Designing an antibody against a fungal EthD domain protein

The target is an EthD domain-containing protein from the leotiomyceta, a group of fungi, and the sequence used here may be just one domain of it. The site is mostly helical, with an adjoining loop and a little of a strand, and it mixes charged and hydrophobic side chains.

Target sequence: MPSYVTVVYPQGAKFNKDYYKSTHMPLVEAKWKQYGLKSWKVLYLPDDAPYTVEAILEFDNIGEFQTAASSPEAKEVLGDIENFSDKQPVIIAGDVAYSG

The starting binder is an antibody Fv: VH: DVQLQESGPSLVKPSQTLSLTCSVTGDSFRILYWSWIRKFPGNRLEYMGYVNLFGLKYYNPSLKSRISITRDTSKNQYYLDLNSVTTEDTATYYCANGINNYWGQGTLVTVSA VL: DIVLTQSPATLSVTPGNSVSLSCRASQSVTRYFHWYQQKSHESPRLLIKYASTRASGIPSRFSGSGSGTDFTLSINSVETEDFGMYFCQQEGSDHDTFGGGTKLEIK

The two are predicted to dock like this:
């Protein structure tokens, strides 16, 4: 069963959507594909939601995400966040328990 | 702007645990992994390890049995514990995020009887 | 362990001249290779990341090159504020290491 990583940026962040699309997400894919990143999608959330941008990343399993997150590549991915957001993301991950 | 500052004892006896705190102030959102690096007498640098925002940790294999790096996100602090120190652990200790160029001022810790 | 050997250990230069600092790895390393400067009584400062990309605020007289096992930091027209220690670093899948440093001093 796959694992999903949810990355949400707080509403009110000064968030550069063009940079995120053109630079950050391609960086994430290029650097984490080797660790089992299968797919991703980005949602722009309504202005009245508690978060403004959400990314959903799919990995083969939680161990692959943990490897990606502790890699040298992770420092590059995380270090890039200051280039598009002035607020820290909330990141949560888990294995799929069931699906419909 | 972000500032990192190390605090803790400047003198530790052999066989004791060296405990240091890194306090992060200002634009703390810029720090998403928290590293410790030390500089020995004679200008040799050693990367000790880090903890990241996922709670995942990396430790230098030469220190693996003795080191612990932890964080308290509610206080914007992260910690180094180095067990069973010897005089060879005498160094200036830096908390850092090197790739984004954030460094504390460094704190000299002397291990001496 | 990947050993980084910096040469020369000390480099004396007259301001205005150009220099190159060498860092050799005991085995091939990836692009996660960086250069730092540390002046007296200061914390290290990142100069070059990913072998050749200047860090923010670093003057253009600094440049990095190399890949695999051989890396070079070049300083074109050395200025008096450039004197100090220079360190290379590699980030590997198993652990990070630093070179022993090169001291750049006035001739």
């Amino acid at each position: 069963m796959p694992s999903y990583v949810t990355v949400v940026y707080p509403q009110g962040a000064k968030f550069n959507k063009d940079y995120y699309k053109s630079t950050h997400m391609p960086l994430v894919e290029a650097k984490w594909k080797q660790y089992g990143l299968k797919s991703w999608k980005v949602l722009y959330l309504p202005d009245d939601a508690p978060y403004t941008v959400e990314a959903i990343l799919e990995f083969d399993n939680i161990g692959e995400f943990q490897t990606a997150a502790s890699s040298p590549e992770a420092k590059e991915v995380l270090g890039d966040i200051e280039n598009f957001s002035d607020k820290q993301p909330v990141i949560i991950a888990g294995d799929v328990a069931y699906s419909g | 702007d972000v500032q990192l500052q190390e605090s803790g004892p400047s003198l530790v006896k052999p066989s004791q645990t060296l405990s240091l705190t890194c306090s992060v102030t200002g634009d703390s959102f810029r720090i998403l992994y928290w590293s410790w690096i030390r500089k020995f007498p004679g200008n040799r640098l050693e990367y000790m390890g880090y903890v990241n925002l996922f709670g995942l940790k990396y430790y230098n294999p030469s220190l693996k049995s003795r080191i612990s790096i932890t964080r308290d996100t509610s206080k914007n602090q992260y910690y180094l514990d180095l067990n069973s120190v010897t005089t060879e652990d005498t160094a200036t200790y830096y908390c850092a995020n090197g790739i984004n160029n954030y460094w504390g001022q460094g704190t000299l810790v002397t291990v001496s009887a | 362990d990947i050993v980084l050997t910096q040469s020369p250990a000390t480099l004396s230069v007259t301001p205005g001249n150009s220099v190159s600092l060498s860092c050799r790895a005991s085995q091939s390393v990836t692009r996660y290779f960086h250069w730092y400067q540390q002046k007296s009584h200061e914390s290290p400062r990142l100069l070059i990341k990913y072998a050749s990309t200047r860090a923010s605020g670093i003057p253009s007289r600094f440049s990095g090159s190399g890949s695999g096992t051989d890396f070079t930091l070049s300083i074109n027209s050395v200025e008096t504020e450039d004197f100090g220690m220079y360190f290379c670093q590699q980030e590997g899948s198993d652990h990070d290491t630093f070179g022993g440093g090169t001291k750049l001093e006035i001739k």

Every structure and binding change below is a computer prediction, not a laboratory observation. Binder residues carry H: for the heavy chain or L: for the light chain, and target residues have no prefix. Numbering runs sequentially along each chain rather than following an antibody scheme. Each design modifies the running best, initially the starting Fv, and its replacements carry forward only if they improve on it.

The first design makes L:Arg31→Gly in CDR-L1. The arginine forms a salt bridge with Glu76 but also sits near the positively charged Lys31. Predicted binding is about the same. Glycine makes no lasting contact, so losing an attraction and a repulsion together may roughly balance out.

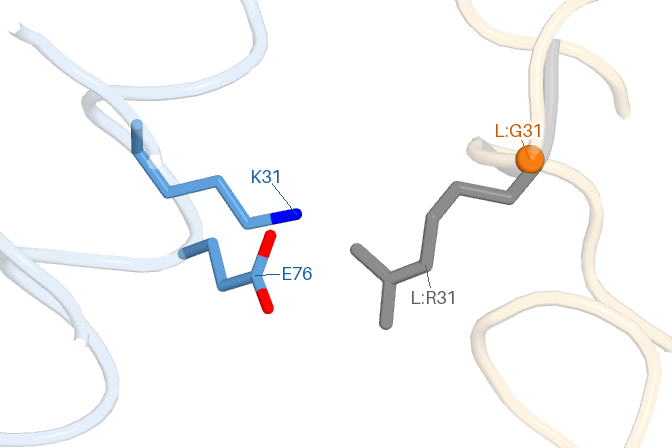
L:Arg31→Gly beside Lys31 and Glu76, with the old side chain in gray, the new residue in orange and target residues in blue. These views use one predicted model apiece and draw its polar contacts as dashes; the text counts only contacts that most of the models share.

Next door, L:Tyr32→Phe changes a residue that rests against Pro72, Glu73 and Glu76 and hydrogen-bonds to Glu76. The result is a large predicted loss. The model can no longer place the antibody reliably, so the new contacts are unknown. Since phenylalanine lacks only the hydroxyl, the bond to Glu76 is probably important.

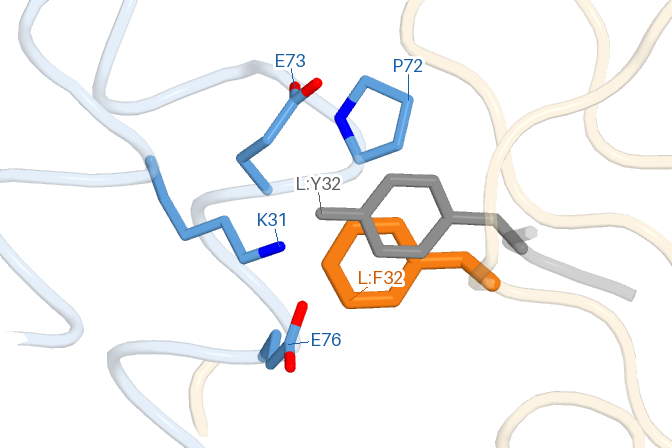
L:Tyr32→Phe laid onto the earlier pose, with Lys31, Pro72, Glu73 and Glu76.

In CDR-H1, H:Phe29→Ser replaces a ring that lies against Asp86 and Lys87 in the target's loop. This design is predicted to bind much worse. No trustworthy arrangement of the complex emerges, but a small polar side chain plausibly cannot cover the surface that the ring does.

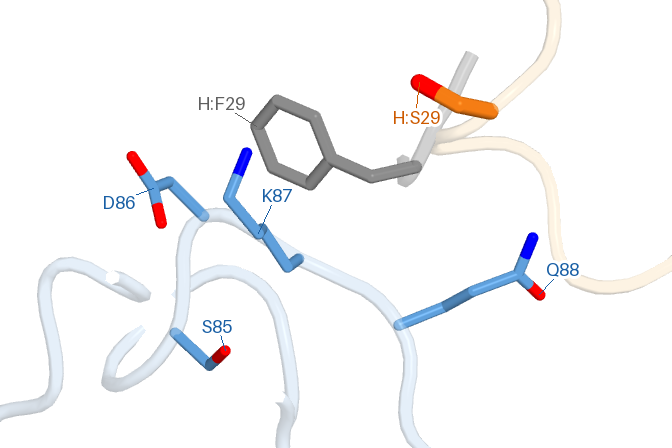
H:Phe29→Ser with Ser85, Asp86, Lys87 and Gln88.

H:Phe29→Arg swaps the same ring, beside Asp86 and Lys87, for a long, positively charged side chain. It is expected to reduce affinity sharply. The binding geometry is again uncertain. Size alone seems insufficient here, perhaps because a flexible, charged chain is a poor stand-in for a hydrophobic ring.

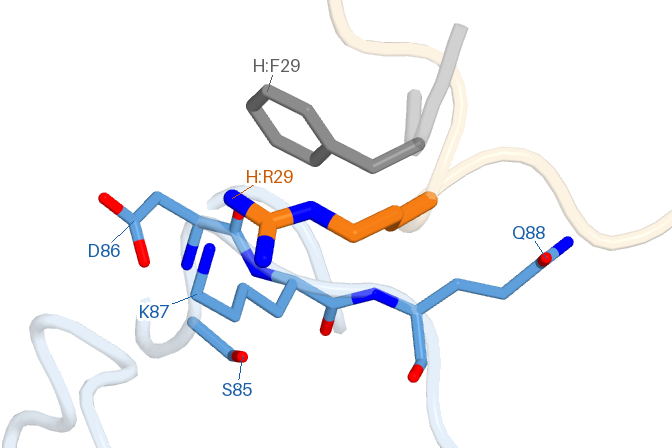
H:Phe29→Arg superimposed on the earlier pose, with the target's Ser85 through Gln88.

H:Arg30→Gln takes the charge off a residue that forms a salt bridge with Glu82. The design is predicted to bind worse. Its position on the target is unresolved, though the likely cost is the ion pair, which neutral glutamine cannot make.

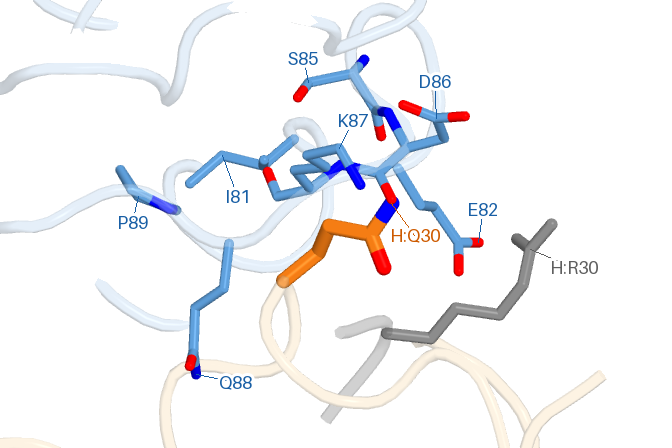
H:Arg30→Gln laid onto the earlier pose, with Ile81, Glu82 and Ser85 through Pro89.

Another design combines L:Arg31→Tyr with L:Tyr32→Glu. Both original residues engage Glu76, and the tyrosine also touches Pro72 and Glu73. Together the replacements give a large predicted loss, with no dependable structure to inspect. Neither is tested alone, but glutamate at L:32 is a reasonable suspect, since it removes the tyrosine and brings negative charge toward two target glutamates.

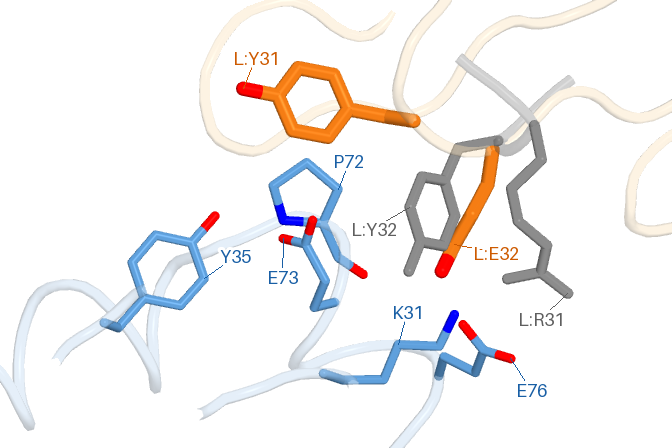
L:Arg31→Tyr and L:Tyr32→Glu overlaid on the earlier pose, with Lys31, Tyr35, Pro72, Glu73 and Glu76.

In CDR-L3, L:Ser93→Thr adds a methyl group to a residue that only grazes Pro72. Expected affinity hardly moves. Threonine brushes Tyr35, Ser70 and Pro72, apparently too lightly to matter, and the starting Fv remains the running best.

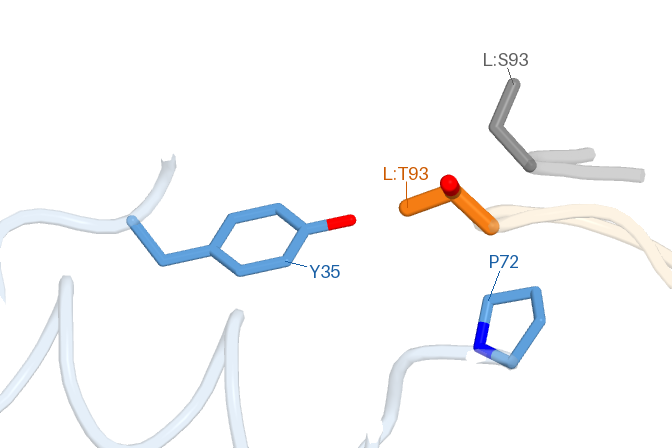
L:Ser93→Thr with Tyr35 and Pro72.

H:Leu56→Ile reshapes a CDR-H2 side chain that sits against Gln66 and Ala69. This brings a large predicted gain and becomes the running best. Isoleucine contacts Ala69 and Ser70, while nearby H:Phe54 adds Trp32 to its hydrophobic partners. Isoleucine is the same size as leucine but branches closer to the backbone, which may fit this helix more snugly and let the neighboring ring settle further in.

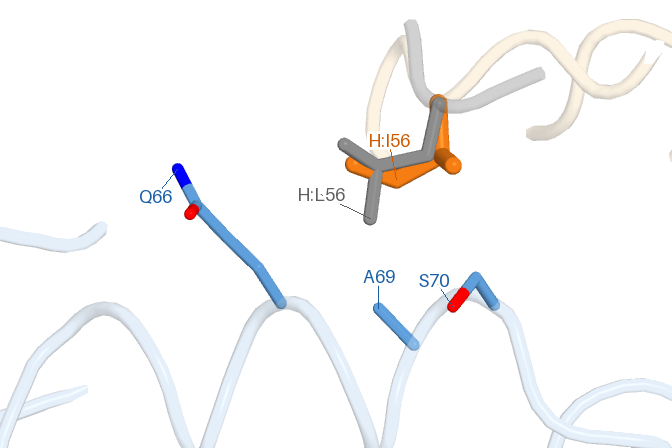
H:Leu56→Ile with Gln66, Ala69 and Ser70.

With H:Ile56 in place, H:Leu32→Glu puts a charge where leucine touches Leu78, Ile81 and Gln88. Predicted binding is essentially unchanged, so leucine stays. Glutamate lies against Leu78 and Gly79, and H:Tyr102 loses its hydrogen bond to Glu82. The contacts do not fully explain this tolerance, although glutamate's methylene groups may preserve enough of the contact with Leu78.

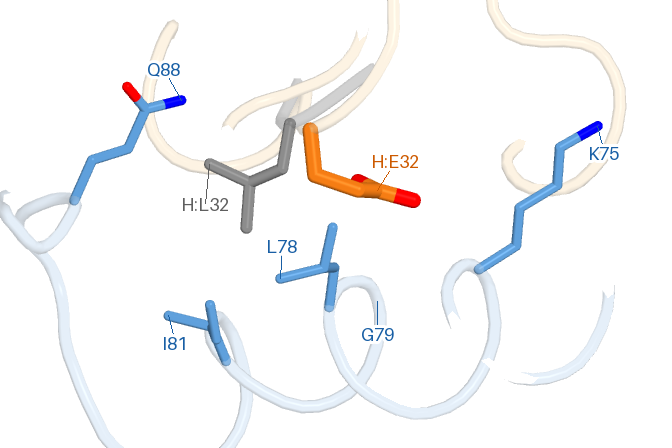
H:Leu32→Glu with Lys75, Leu78, Gly79, Ile81 and Gln88.

The next design pairs H:Phe29→His with L:Arg31→Lys. In the running best, the phenylalanine touches Glu82, Ser85, Asp86 and Lys87, while the arginine pairs with Glu76 near Lys31. The combination is expected to reduce affinity greatly, and the model cannot settle on how it docks. Since L:31 tolerates even glycine, the more polar ring at H:29 is the likelier cause, though the two effects are not separated.

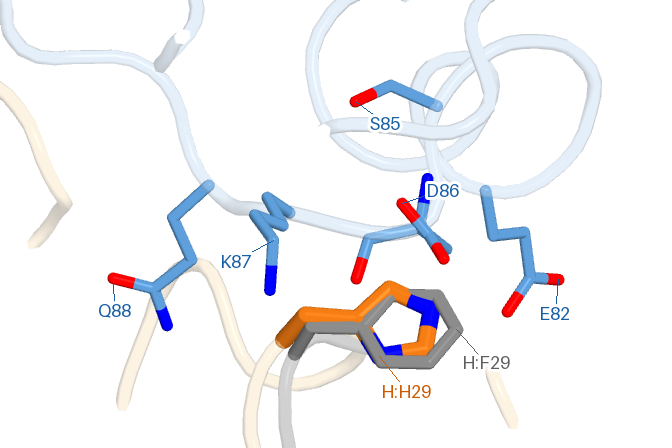
H:Phe29→His with Glu82 and Ser85 through Gln88.

H:Ile99→Asp in CDR-H3 comes together with L:Glu91→Asp in CDR-L3. The isoleucine has no consistent target contact at this stage, and the glutamate forms a salt bridge with Lys75. This design is predicted to bind better, and both replacements enter the running best.

L:Asp91 keeps the salt bridge, while H:Asp99 finds no stable partner. Elsewhere, the backbone of H:Phe29 gains a hydrogen bond to Gln88, and H:Tyr33 bonds to the backbone of Lys75 and meets Leu78. In exchange, H:Phe29 leaves Glu82, H:Leu32 leaves Ile81, and H:Tyr47 loses its hydrogen bond to Lys75. A small reseating of the interface or extra negative charge near Lys75 could be responsible, but neither replacement can take the credit alone.

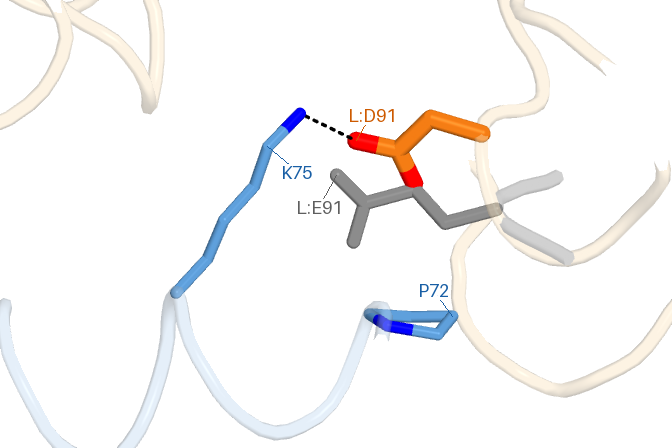
L:Glu91→Asp with Pro72 and Lys75.

L:Tyr32→Gly is then combined with L:Asp96→Ser. The tyrosine still covers Pro72, Glu73 and Glu76 and bonds to Glu76, whereas the aspartate, initially salt-bridged to Lys75, now only skims it. A large predicted loss follows. Neither new residue holds a contact, L:Arg31 parts from Glu76 and Lys31, and H:Tyr33 loses its bond to Lys75, although H:Phe29 picks up Ile81 and Glu82. The missing tyrosine would fit the earlier results at L:32, but removing the aspartate may contribute too.

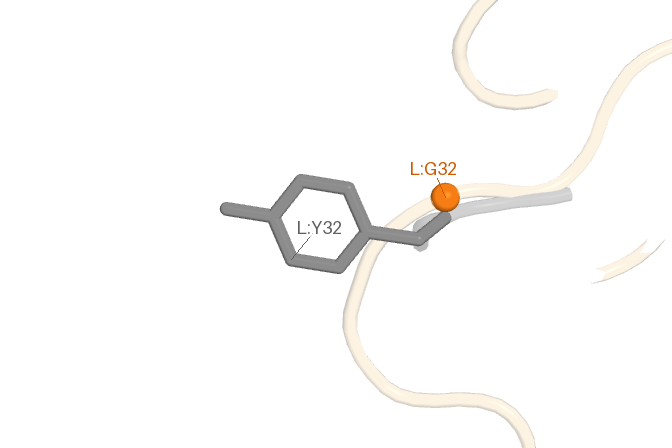
L:Tyr32→Gly with the old binder laid onto the new pose and no target residue close enough to draw.

H:Phe29→Asn replaces the ring where it now touches Asp86 and Lys87, with its backbone bonded to Gln88. This is expected to reduce affinity. Asparagine keeps that backbone bond, contacts Lys87 and Gln88, and adds a hydrogen bond to the backbone of Asp86. The new polar interaction apparently does not repay the loss of a broad nonpolar surface.

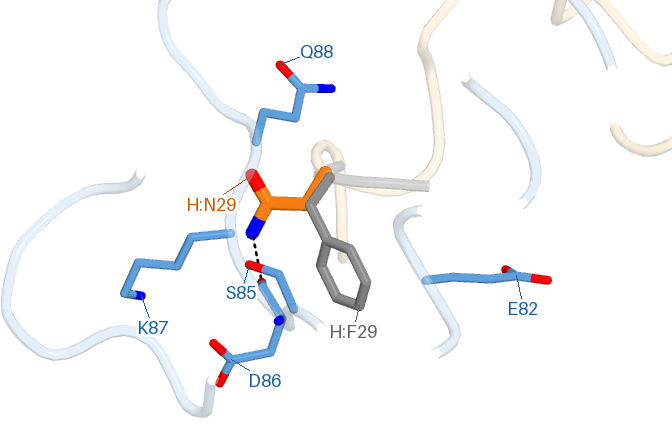
H:Phe29→Asn with Glu82, Ser85, Asp86, Lys87 and Gln88.

H:Leu32→Val shortens a side chain whose partner is now Leu78. The outcome is a predicted gain, and valine joins the running best. It retains the Leu78 contact, while H:Phe29 and H:Arg30 close against Glu82 and H:Tyr33 reaches Ala74. Leucine, glutamate and valine all touch Leu78, so valine's advantage may be a compact shape that lets its neighbors approach the target.

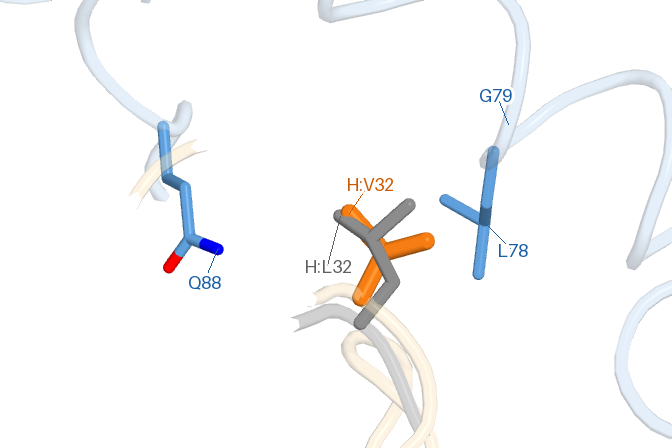
H:Leu32→Val with Leu78, Gly79 and Gln88.

L:Gly92→Leu adds bulk to a CDR-L3 position in glancing contact with Pro72. The design is predicted to bind about as well as before, so glycine stays. Leucine also just brushes Pro72, and L:Tyr32 loses its contact with Glu73. The added side chain seems to find little to grip.

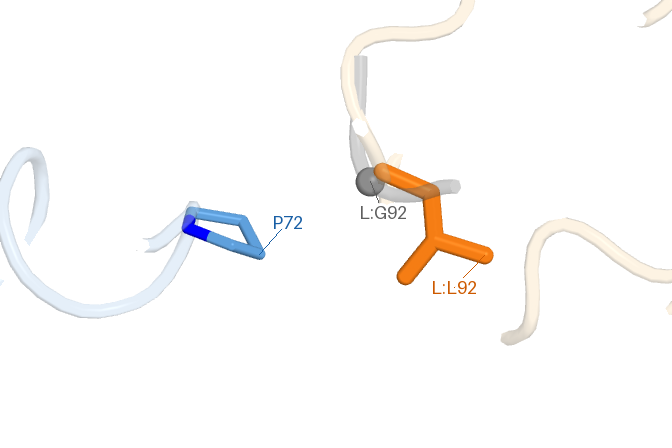
L:Gly92→Leu beside Pro72.

In CDR-H2, H:Leu53→Phe enlarges a residue nestled among Leu78, Pro89 and Ile91. This design is predicted to bind far worse. Phenylalanine keeps those partners and adds Gln88, and H:Tyr50 meets Lys75, but H:Asn52 loses contact with Leu78. These changes alone do not explain so large a loss. Possibly the rigid ring fits poorly and displaces the loop around it.

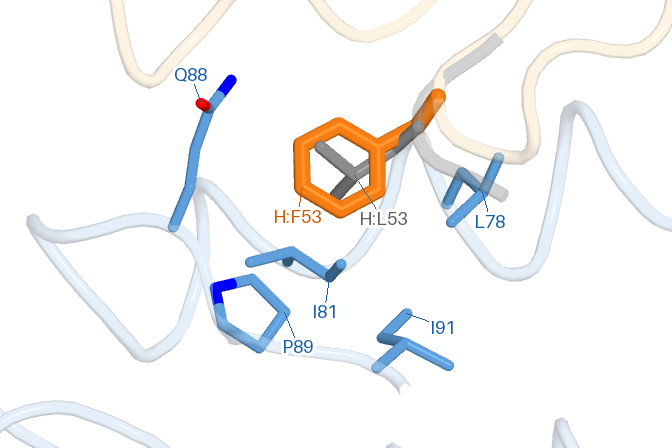
H:Leu53→Phe with Leu78, Ile81, Gln88, Pro89 and Ile91.

H:Asp99→Glu lengthens an acidic side chain that now lies just within reach of Lys75 and Gly79. There is no appreciable predicted change, and aspartate is kept. Glutamate rests against Lys75 without forming a salt bridge, which suggests that the exact length matters little here.

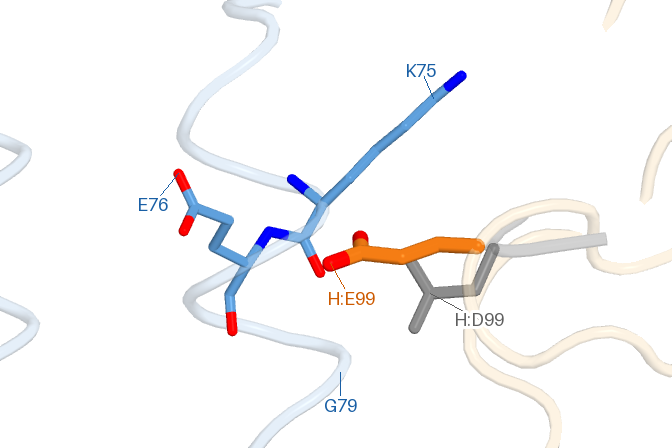
H:Asp99→Glu with Lys75, Glu76 and Gly79.

The best design overall carries H:Leu32→Val, H:Leu56→Ile, H:Ile99→Asp and L:Glu91→Asp. It is predicted to bind far better than the starting Fv, and its interface is modelled with confidence.

Final sequence: VH: DVQLQESGPSLVKPSQTLSLTCSVTGDSFRIVYWSWIRKFPGNRLEYMGYVNLFGIKYYNPSLKSRISITRDTSKNQYYLDLNSVTTEDTATYYCANGDNNYWGQGTLVTVSA VL: DIVLTQSPATLSVTPGNSVSLSCRASQSVTRYFHWYQQKSHESPRLLIKYASTRASGIPSRFSGSGSGTDFTLSINSVETEDFGMYFCQQDGSDHDTFGGGTKLEIK

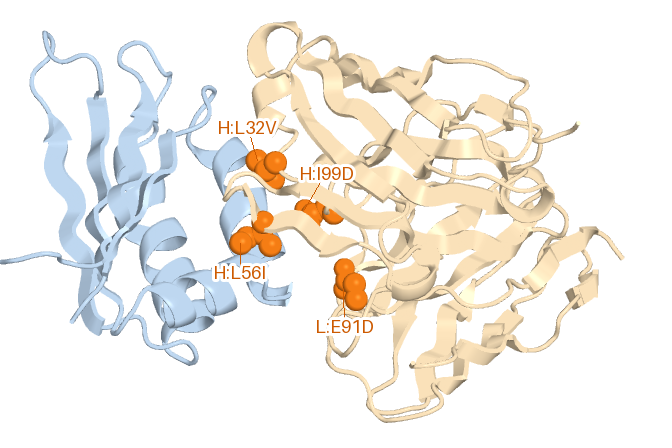
The whole final complex, with the target in pale blue, the binder in pale orange and side chains that differ from the start as orange spheres.

The predictions favor a binder with closely fitted hydrophobic side chains around the target's Ala69, Leu78 and Ile91. That means isoleucine at H:56, the clearest single improvement, along with compact valine at H:32 and leucine rather than phenylalanine at H:53. H:Phe54 spans this patch out to Trp32 and Phe65, and H:Tyr33 and H:Asn52 bond to the target's backbone, though none of those three is tested by replacement.

Around that core, the predictions favor phenylalanine at H:29 against the Asp86 loop, arginine at H:30 to pair with Glu82, and tyrosine at L:32 with its hydroxyl directed at Glu76. Lys75 is met by acidic residues at L:91 and L:96, with aspartate at L:91 favored in combination with aspartate at H:99. Positions L:31, L:92 and L:93 accept the single replacements tried without predicted benefit. The changes to avoid, by these predictions, are a polar or charged residue at H:29, loss of the charge at H:30, loss of the tyrosine at L:32, and aromatic bulk at H:53.